Tuning a nanobody against an anaerobic ribonucleoside-triphosphate reductase-activating protein

This site is made almost entirely of loops, with greasy side chains scattered among acids, bases and exposed backbone. A binder has to cover that mixed surface while repaying the cost of stripping water from its polar groups. The target is the anaerobic ribonucleoside-triphosphate reductase-activating protein from Eubacteriales. All structures and binding outcomes here are computer predictions, not measurements.

Target sequence: MITTMRIAGTIKHSLVNGPGIRFVVFFQGCIHHCKGCQNMDTWDPDGGESIEPDELIEMIRNTKHLDGVTLSGGDPFMQAQSAAYVAKACHDMGLSVWCYTGYTYEEIMEGKAPEGAVELLGETDVLVDGRFEIDLKSEECLYRGSTNQRLIDTKESIAKEYVCDWRQTD

Starting nanobody: EVQLVESGGGLVQPGGSLTLSCAASGFTFSKYTMAWYRQAPGKKRELVAAILRSGKLYNMDSVKGRFTISRDNAKNSVYLQMNSLRAEDTAVYYCARASPSRGEYLSWGQGTLVTVSS

Folding the sequences together gives this model.
């Protein structure tokens, strides 16, 4: 069911949330509450601001100089149905979709994530999975906060029925 | 430790030109996206131009056609050539290194002031 979304904010031109320049949506709401999380103000599902999915889609459509969209913040899987709807629209615009989550790929495939998770995964090109681990924090991790997190090629992983790492081509 | 040192700012008349430079140290320069941001009084810091580690260039619409970002990996330096300057370009200009980590972890220099005034 596609409903009004709660988001913490957006960044129109991010250089640090995936390859190229990406529009970033910071979703409101997270149940993982990782120790040392840098986005603690996104944890409260009643926080942030309201936005209609179609309004967010129009913001993205009207933003020039994008290579893709990144779904981040709290955890987009808390609002997976609406996130999938937005992600589908981004694909229709020719934009790649990256998604950050505290769930693992395995947890999503095992049905342990909220309703709509499989749909969101299907509209995700690269999944950055796993909980942030402060003791494994590394500034040398490309597009990750801690070394336990993975960059997963979602389409290839589904097709091969095992987790395939995303590899940046030059 | 990461250090970014901007230079080349100053007072210039409208229509003039300046070249900003940023000397980088404390990291493997060629492996990072570099960018110039600016902050005018009372406004948020905004992206001006970026040069990806691949060499791909981005210029925001406000400066497209007038500003050119470039880098010299042998000198660990990034540059901003600013032409056809306008009063609205008045701002403190910051060199930034985009962190490979999740989030908006940009490393910043101290900034260099550019004033465009007749």
């Amino acid at each position: 069911m596609i409903t009004t979304m709660r988001i913490a904010g957006t960044i129109k031109h991010s250089l640090v949330n995936g390859p190229g320049i990406r529009f970033v949506v910071f979703f409101q709401g997270c149940i993982h509450h990782c120790k040392g999380c840098q986005n603690m103000d996104t944890w409260d599902p009643d926080g942030g601001e309201s936005i209609e999915p179609d309004e967010l889609i129009e913001m993205i459509r009207n933003t020039k100089h994008l290579d893709g969209v990144t779904l981040s913040g709290g955890d987009p899987f808390m609002q997976a149905q609406s996130a999938a709807y937005v992600a589908k629209a981004c694909h229709d615009m020719g934009l790649s979709v990256w998604c950050y989550t505290g769930y693992t790929y395995e947890e999503i495939m095992e049905g342990k994530a909220p309703e709509g998770a499989v749909e969101l995964l299907g509209e995700t090109d690269v999944l950055v999975d796993g909980r942030f681990e402060i003791d494994l924090k590394s500034e040398e991790c490309l597009y990750r906060g801690s070394t336990n997190q993975r960059l997963i090629d979602t389409k290839e992983s589904i097709a091969k029925e095992y987790v395939c790492d995303w590899r940046q081509t030059d | 430790e990461v250090q970014l040192v901007e230079s080349g700012g100053g007072l210039v008349q409208p229509g003039g030109s300046l070249t900003l430079s940023c000397a980088a140290s404390g990291f493997t320069f060629s492996k990072y996206t570099m960018a110039w941001y600016r902050q005018a009084p009372g406004k948020k810091r905004e992206l001006v131009a970026a040069i990806l580690r691949s060499g791909k260039l981005y210029n925001m619409d406000s400066v497209k056609g007038r500003f050119t970002i470039s880098r010299d990996n042998a000198k660990n330096s990034v540059y901003l050539q600013m032409n056809s300057l306008r009063a609205e370009d008045t701002a403190v200009y910051y060199c930034a290194r985009a962190s490979p980590s999740r989030g908006e972890y940009l490393s910043w220099g101290q900034g260099t002031l550019v004033t465009v005034s007749s």

Numbering is sequential along each chain, not by an antibody scheme. At the start, binder K56 and Y58 in CDR2 engage target D67, framework residues meet target H13 and H65, and CDR3 lies along the target loop from E139 to R144. Each step edits the best design so far, called the template, and is compared with it.

Step 1 is L106->Y in CDR3, where the leucine only grazes target V16. The variant is predicted to bind more tightly and becomes the template. Tyrosine rests against target L15 and V16 and hydrogen bonds to the L15 backbone. It probably suits this spot by offering both a ring for the nonpolar side chains and a polar partner for the main chain.

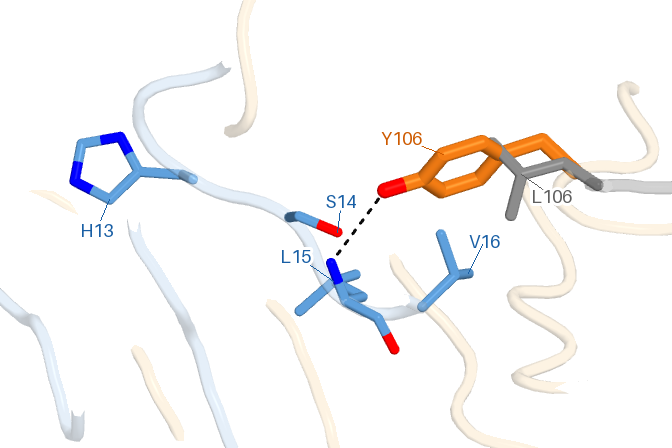
L106->Y, with the old side chain in gray, the new one in orange, and target H13 through V16 in blue. These views use one predicted model apiece and draw its polar contacts as dashes; the text follows the consensus of the predictions, so the two can differ.

Step 2, R102->A, changes a CDR3 arginine that lies against target Y100, R144 and G145. The predicted effect is positive, and the edit is kept. Alanine touches target G145, while binder P100 gains contact with target V16. A small residue may let the loop settle more easily than a long, charged one does.

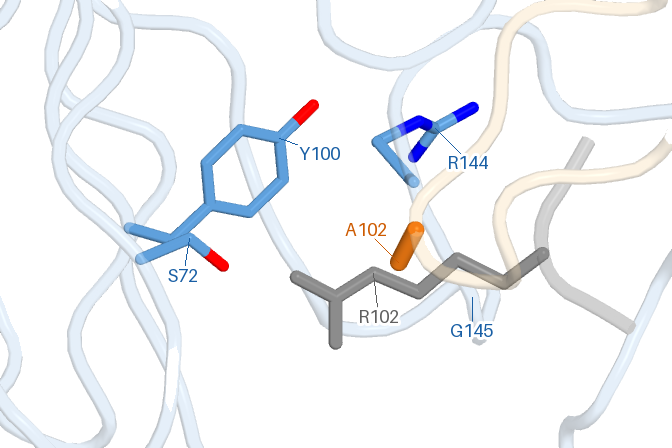
R102->A among target S72, Y100, R144 and G145.

Step 3 makes Y58->E in CDR2. The tyrosine contacts target I21 and D67 and hydrogen bonds to the latter. Predicted binding is about the same, so the template stands. Glutamate still touches I21, but loses the hydrogen bond and puts a negative charge near D67. A new contact between binder L47 and target L15 may offset that cost.

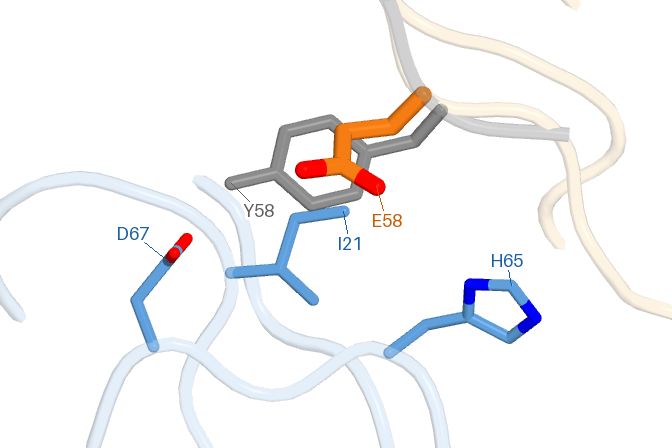
Y58->E beside target I21, H65 and D67.

Step 4, Y106->W, replaces the tyrosine that covers target L15 and V16 and bonds to the L15 backbone. This is a far poorer predicted binder, and tyrosine stays. The variant cannot be placed reliably on the target, so there are no new contacts to interpret. Possibly the larger indole cannot reproduce the tyrosine's fit and hydrogen bond.

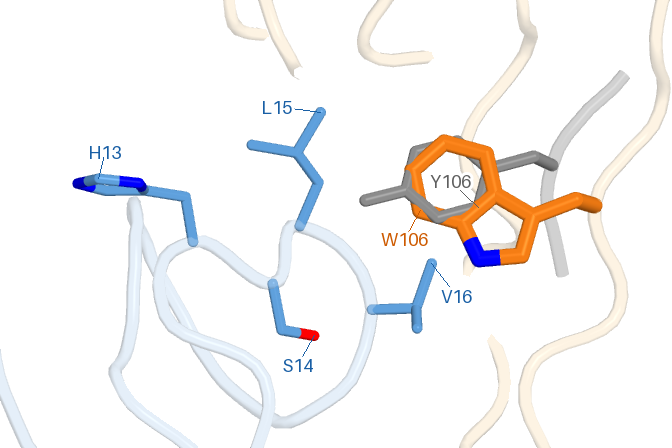
Y106->W with target H13, S14, L15 and V16.

Step 5 is Y105->D, at a CDR3 tyrosine that just brushes target V16. The predicted effect is neutral, and the edit is not adopted. Aspartate sits against V16, but a carboxylate has little to offer a valine. The ring apparently contributes little either, since it can go without a clear penalty.

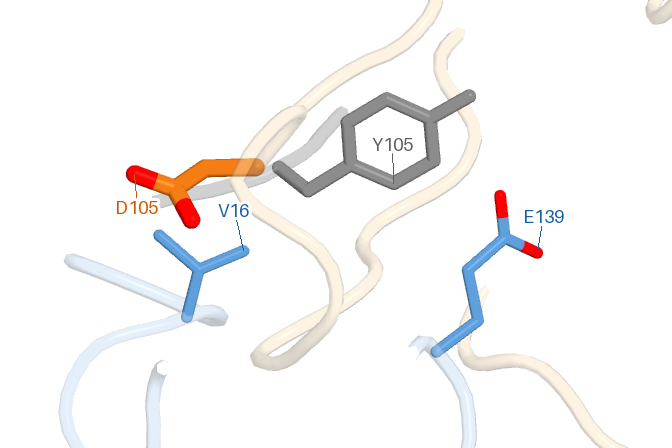
Y105->D near target V16 and E139.

Step 6 tries P100->L in CDR3. The proline touches target V16 and Y143 and shares a backbone hydrogen bond with Y143. The variant is expected to be a stronger binder and takes over as the template. Leucine preserves that bond and leans on target L142, while binder A102 gains contact with target Y100. Nonpolar contact between the leucines is a plausible cause, perhaps helped by releasing proline's backbone constraint.

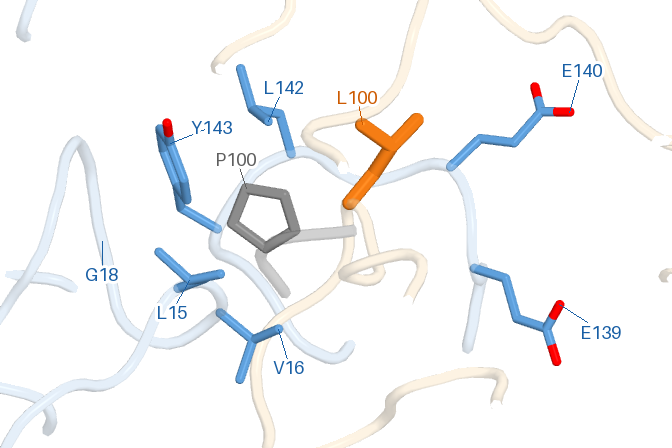
P100->L with target V16, L142, Y143 and their neighbors.

Step 7 is A102->S. In this template, the alanine meets target Y100 and R144 and pairs its backbone with that of R144. Predicted binding is essentially unchanged, so alanine remains. Serine holds those contacts, touches target Y143 and hydrogen bonds to the backbone of target G145. The added bond may only repay the cost of taking the hydroxyl out of water.

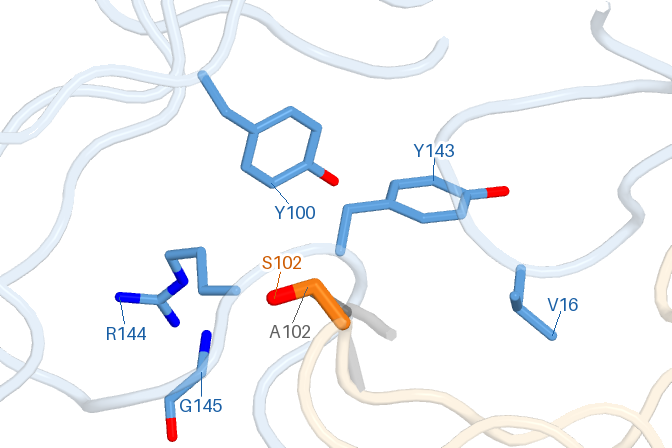
A102->S beside target Y100, Y143, R144 and G145.

Step 8, S101->D, alters a CDR3 serine that rests on target E139 and shares a backbone hydrogen bond with it. The variant is predicted to bind much more weakly and is dropped. Aspartate still touches E139, but the backbone bond is gone, and binder A102 loses contact with target Y100. Repulsion between the neighboring acids likely unsettles this stretch of the loop.

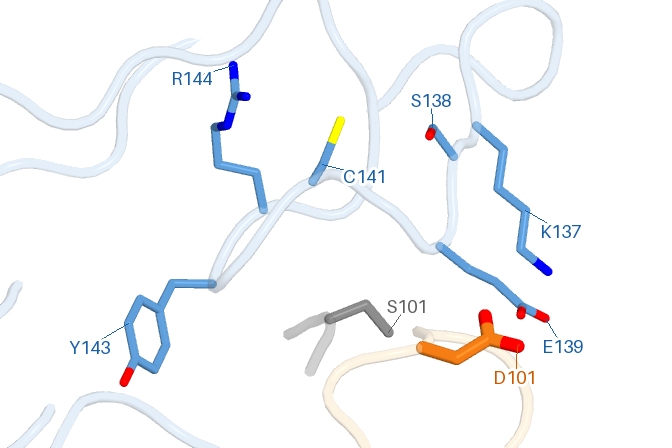
S101->D with target K137, S138, E139 and nearby loop residues.

Step 9 makes S99->I in CDR3, where the serine has only glancing contact with target V16. The predicted effect is strongly negative, and serine is retained. Isoleucine engages V16 no better. Binder L100 gains contact with target Y143, but binder A102 loses both its packing and its backbone bond with target R144. The bulky, branched side chain seems to shift the loop, so a residue can matter while hardly meeting the target.

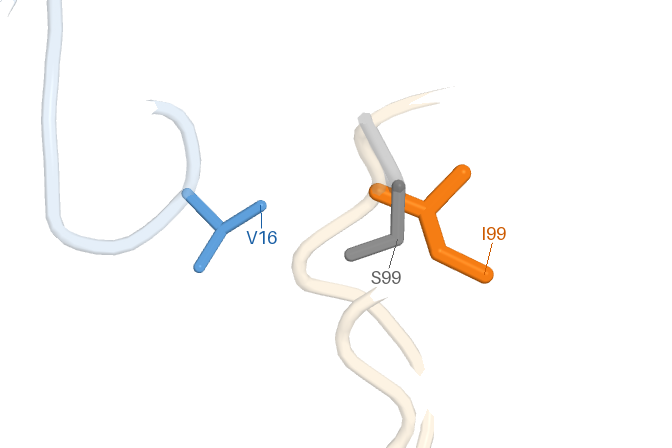
S99->I next to target V16.

Step 10, S101->G, returns to the serine that lies against target E139 and bonds to its backbone. The result is a poorer predicted binder, leaving the template as it is. Glycine keeps the backbone bond but gives up the packing, although binder L100 now reaches target E140. Serine probably strikes a useful balance, supplying contact that glycine lacks without the charge of aspartate.

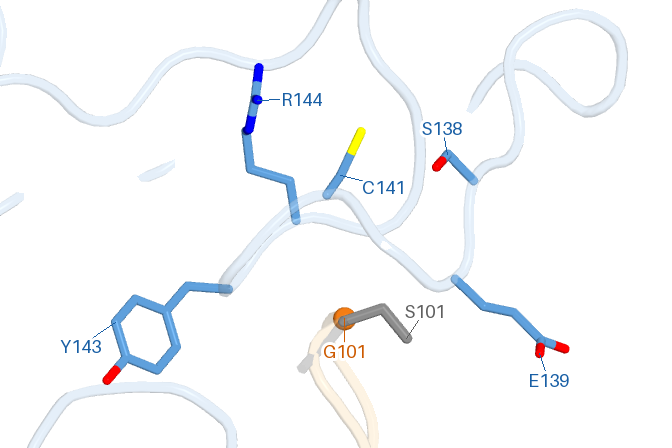
S101->G near target S138, E139, C141, Y143 and R144.

Step 11 is Y106->R, again at the tyrosine that lies on target L15 and V16 and bonds to the L15 backbone. This variant is expected to be a far weaker binder and is set aside. Arginine instead forms a salt bridge with target E139. Despite new contacts elsewhere, binder A98 loses target L15 and binder L100 loses target L142. The ion pair appears to be poor compensation for so much lost nonpolar packing.

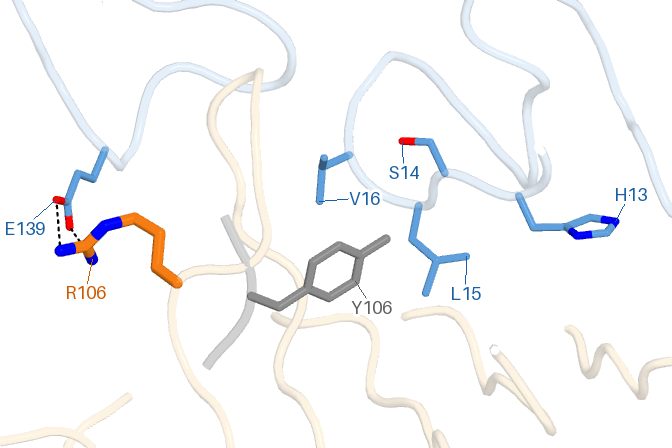
Y106->R with target L15, V16 and E139.

Step 12 tries Y105->G, where the tyrosine now skims target V16 and Q38. The variant is a better predicted binder, and the edit carries forward. Glycine has only marginal contact with V16, so the contacts do not explain the gain. Since aspartate here is neutral, glycine's backbone freedom is a likelier reason than removal of the ring alone.

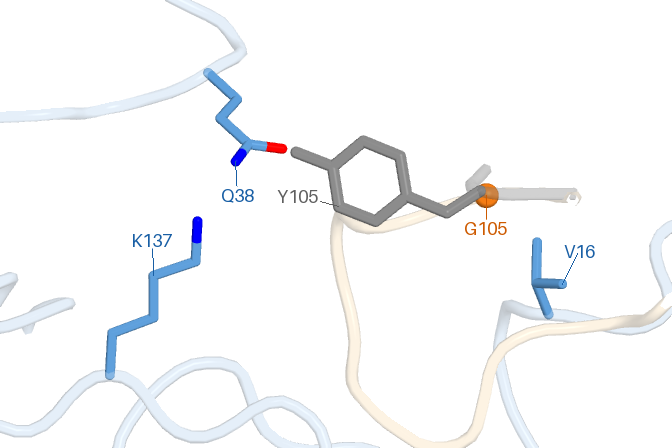
Y105->G near target V16, Q38 and K137.

Step 13, T33->D, changes a CDR1 threonine that sits against target L15. The variant is predicted to bind more tightly and becomes the template. Aspartate scarcely reaches L15, but binder R53 now hydrogen bonds to target Y143, and binder L47 meets target H13. The benefit looks indirect, with the acid perhaps helping to orient R53.

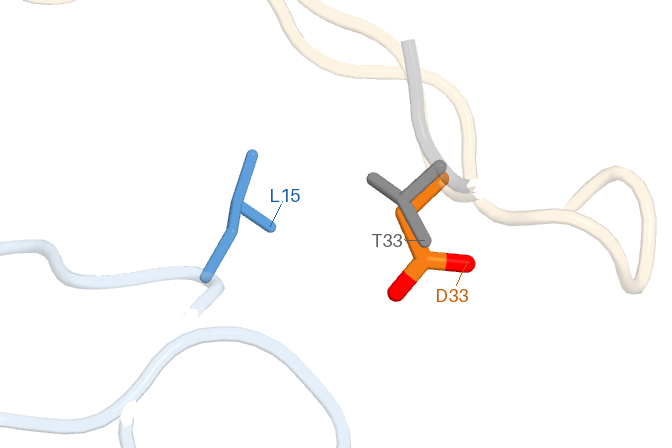
T33->D beside target L15.

Step 14 makes R53->L in CDR2, replacing the arginine that hydrogen bonds to target Y143. The predicted effect is negative, so arginine stays. Leucine finds no lasting contact with the target, presumably because it has neither the reach nor a polar group for that bond.

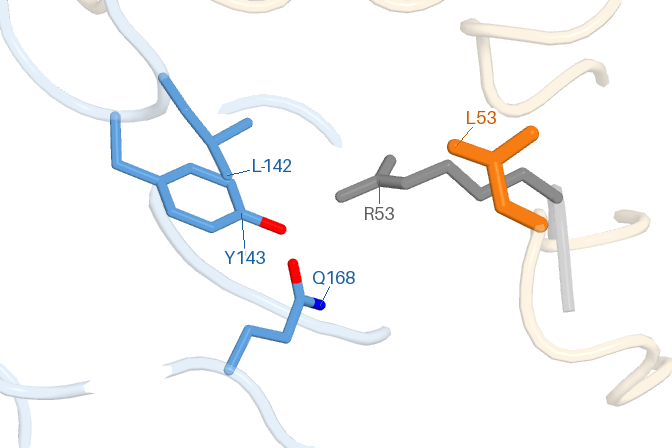
R53->L with target L142, Y143 and Q168.

Step 15 is E104->Y in CDR3. The glutamate forms a salt bridge with target K137 but also lies against the like-charged target E139. Predicted binding holds roughly level, and the template keeps glutamate. Tyrosine spreads across target K137, S138 and E139, and binder S101 gains a hydrogen bond to the S138 backbone. Added packing and relief from repulsion may balance the lost salt bridge.

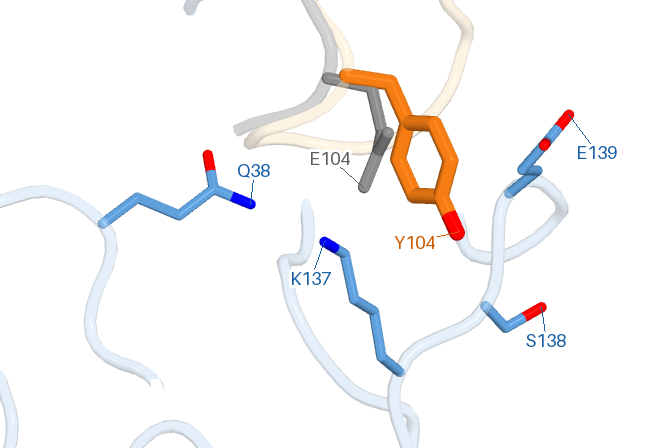
E104->Y among target Q38, K137, S138 and E139.

The best design overall is the template from step 13, carrying T33->D/P100->L/R102->A/Y105->G/L106->Y. It is a far better predicted binder than the start, and its interface is modelled with confidence.

Final nanobody: EVQLVESGGGLVQPGGSLTLSCAASGFTFSKYDMAWYRQAPGKKRELVAAILRSGKLYNMDSVKGRFTISRDNAKNSVYLQMNSLRAEDTAVYYCARASLSAGEGYSWGQGTLVTVSS

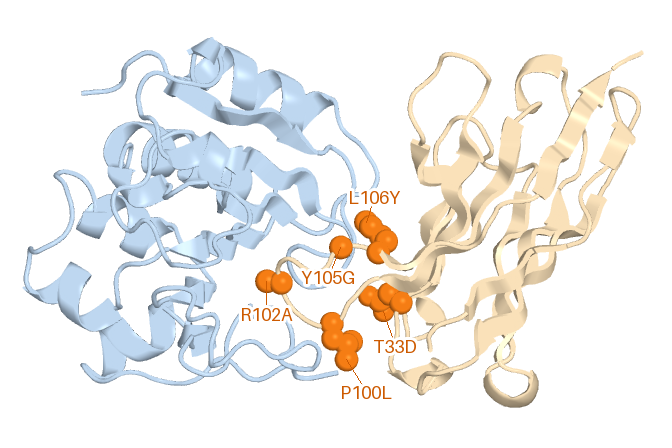
The whole final complex, with the target in pale blue, the binder in pale orange and the side chains that differ from the start as orange spheres.

The predictions favor a binder whose CDR3 bridges the target's L15/V16 patch and its loop from E139 to R144. On the binder, that means tyrosine at 106 for packing and a hydrogen bond, leucine at 100 against target L142, serine at 101 against target E139, and a small residue, alanine or serine, at 102. Binder positions 100 and 102 also pair their backbones with target Y143 and R144. Serine at binder position 99, glycine at 105 and aspartate at 33 seem to help indirectly, while arginine at 53 supplies a polar link to target Y143.

Binder K56, Y58 and D61 cover the target's K64, H65 and D67 region, though position 58 tolerates glutamate, much as 104 tolerates tyrosine. The predictions disfavor tryptophan or arginine at binder position 106, aspartate or glycine at 101, a bulky isoleucine at 99 and leucine at 53.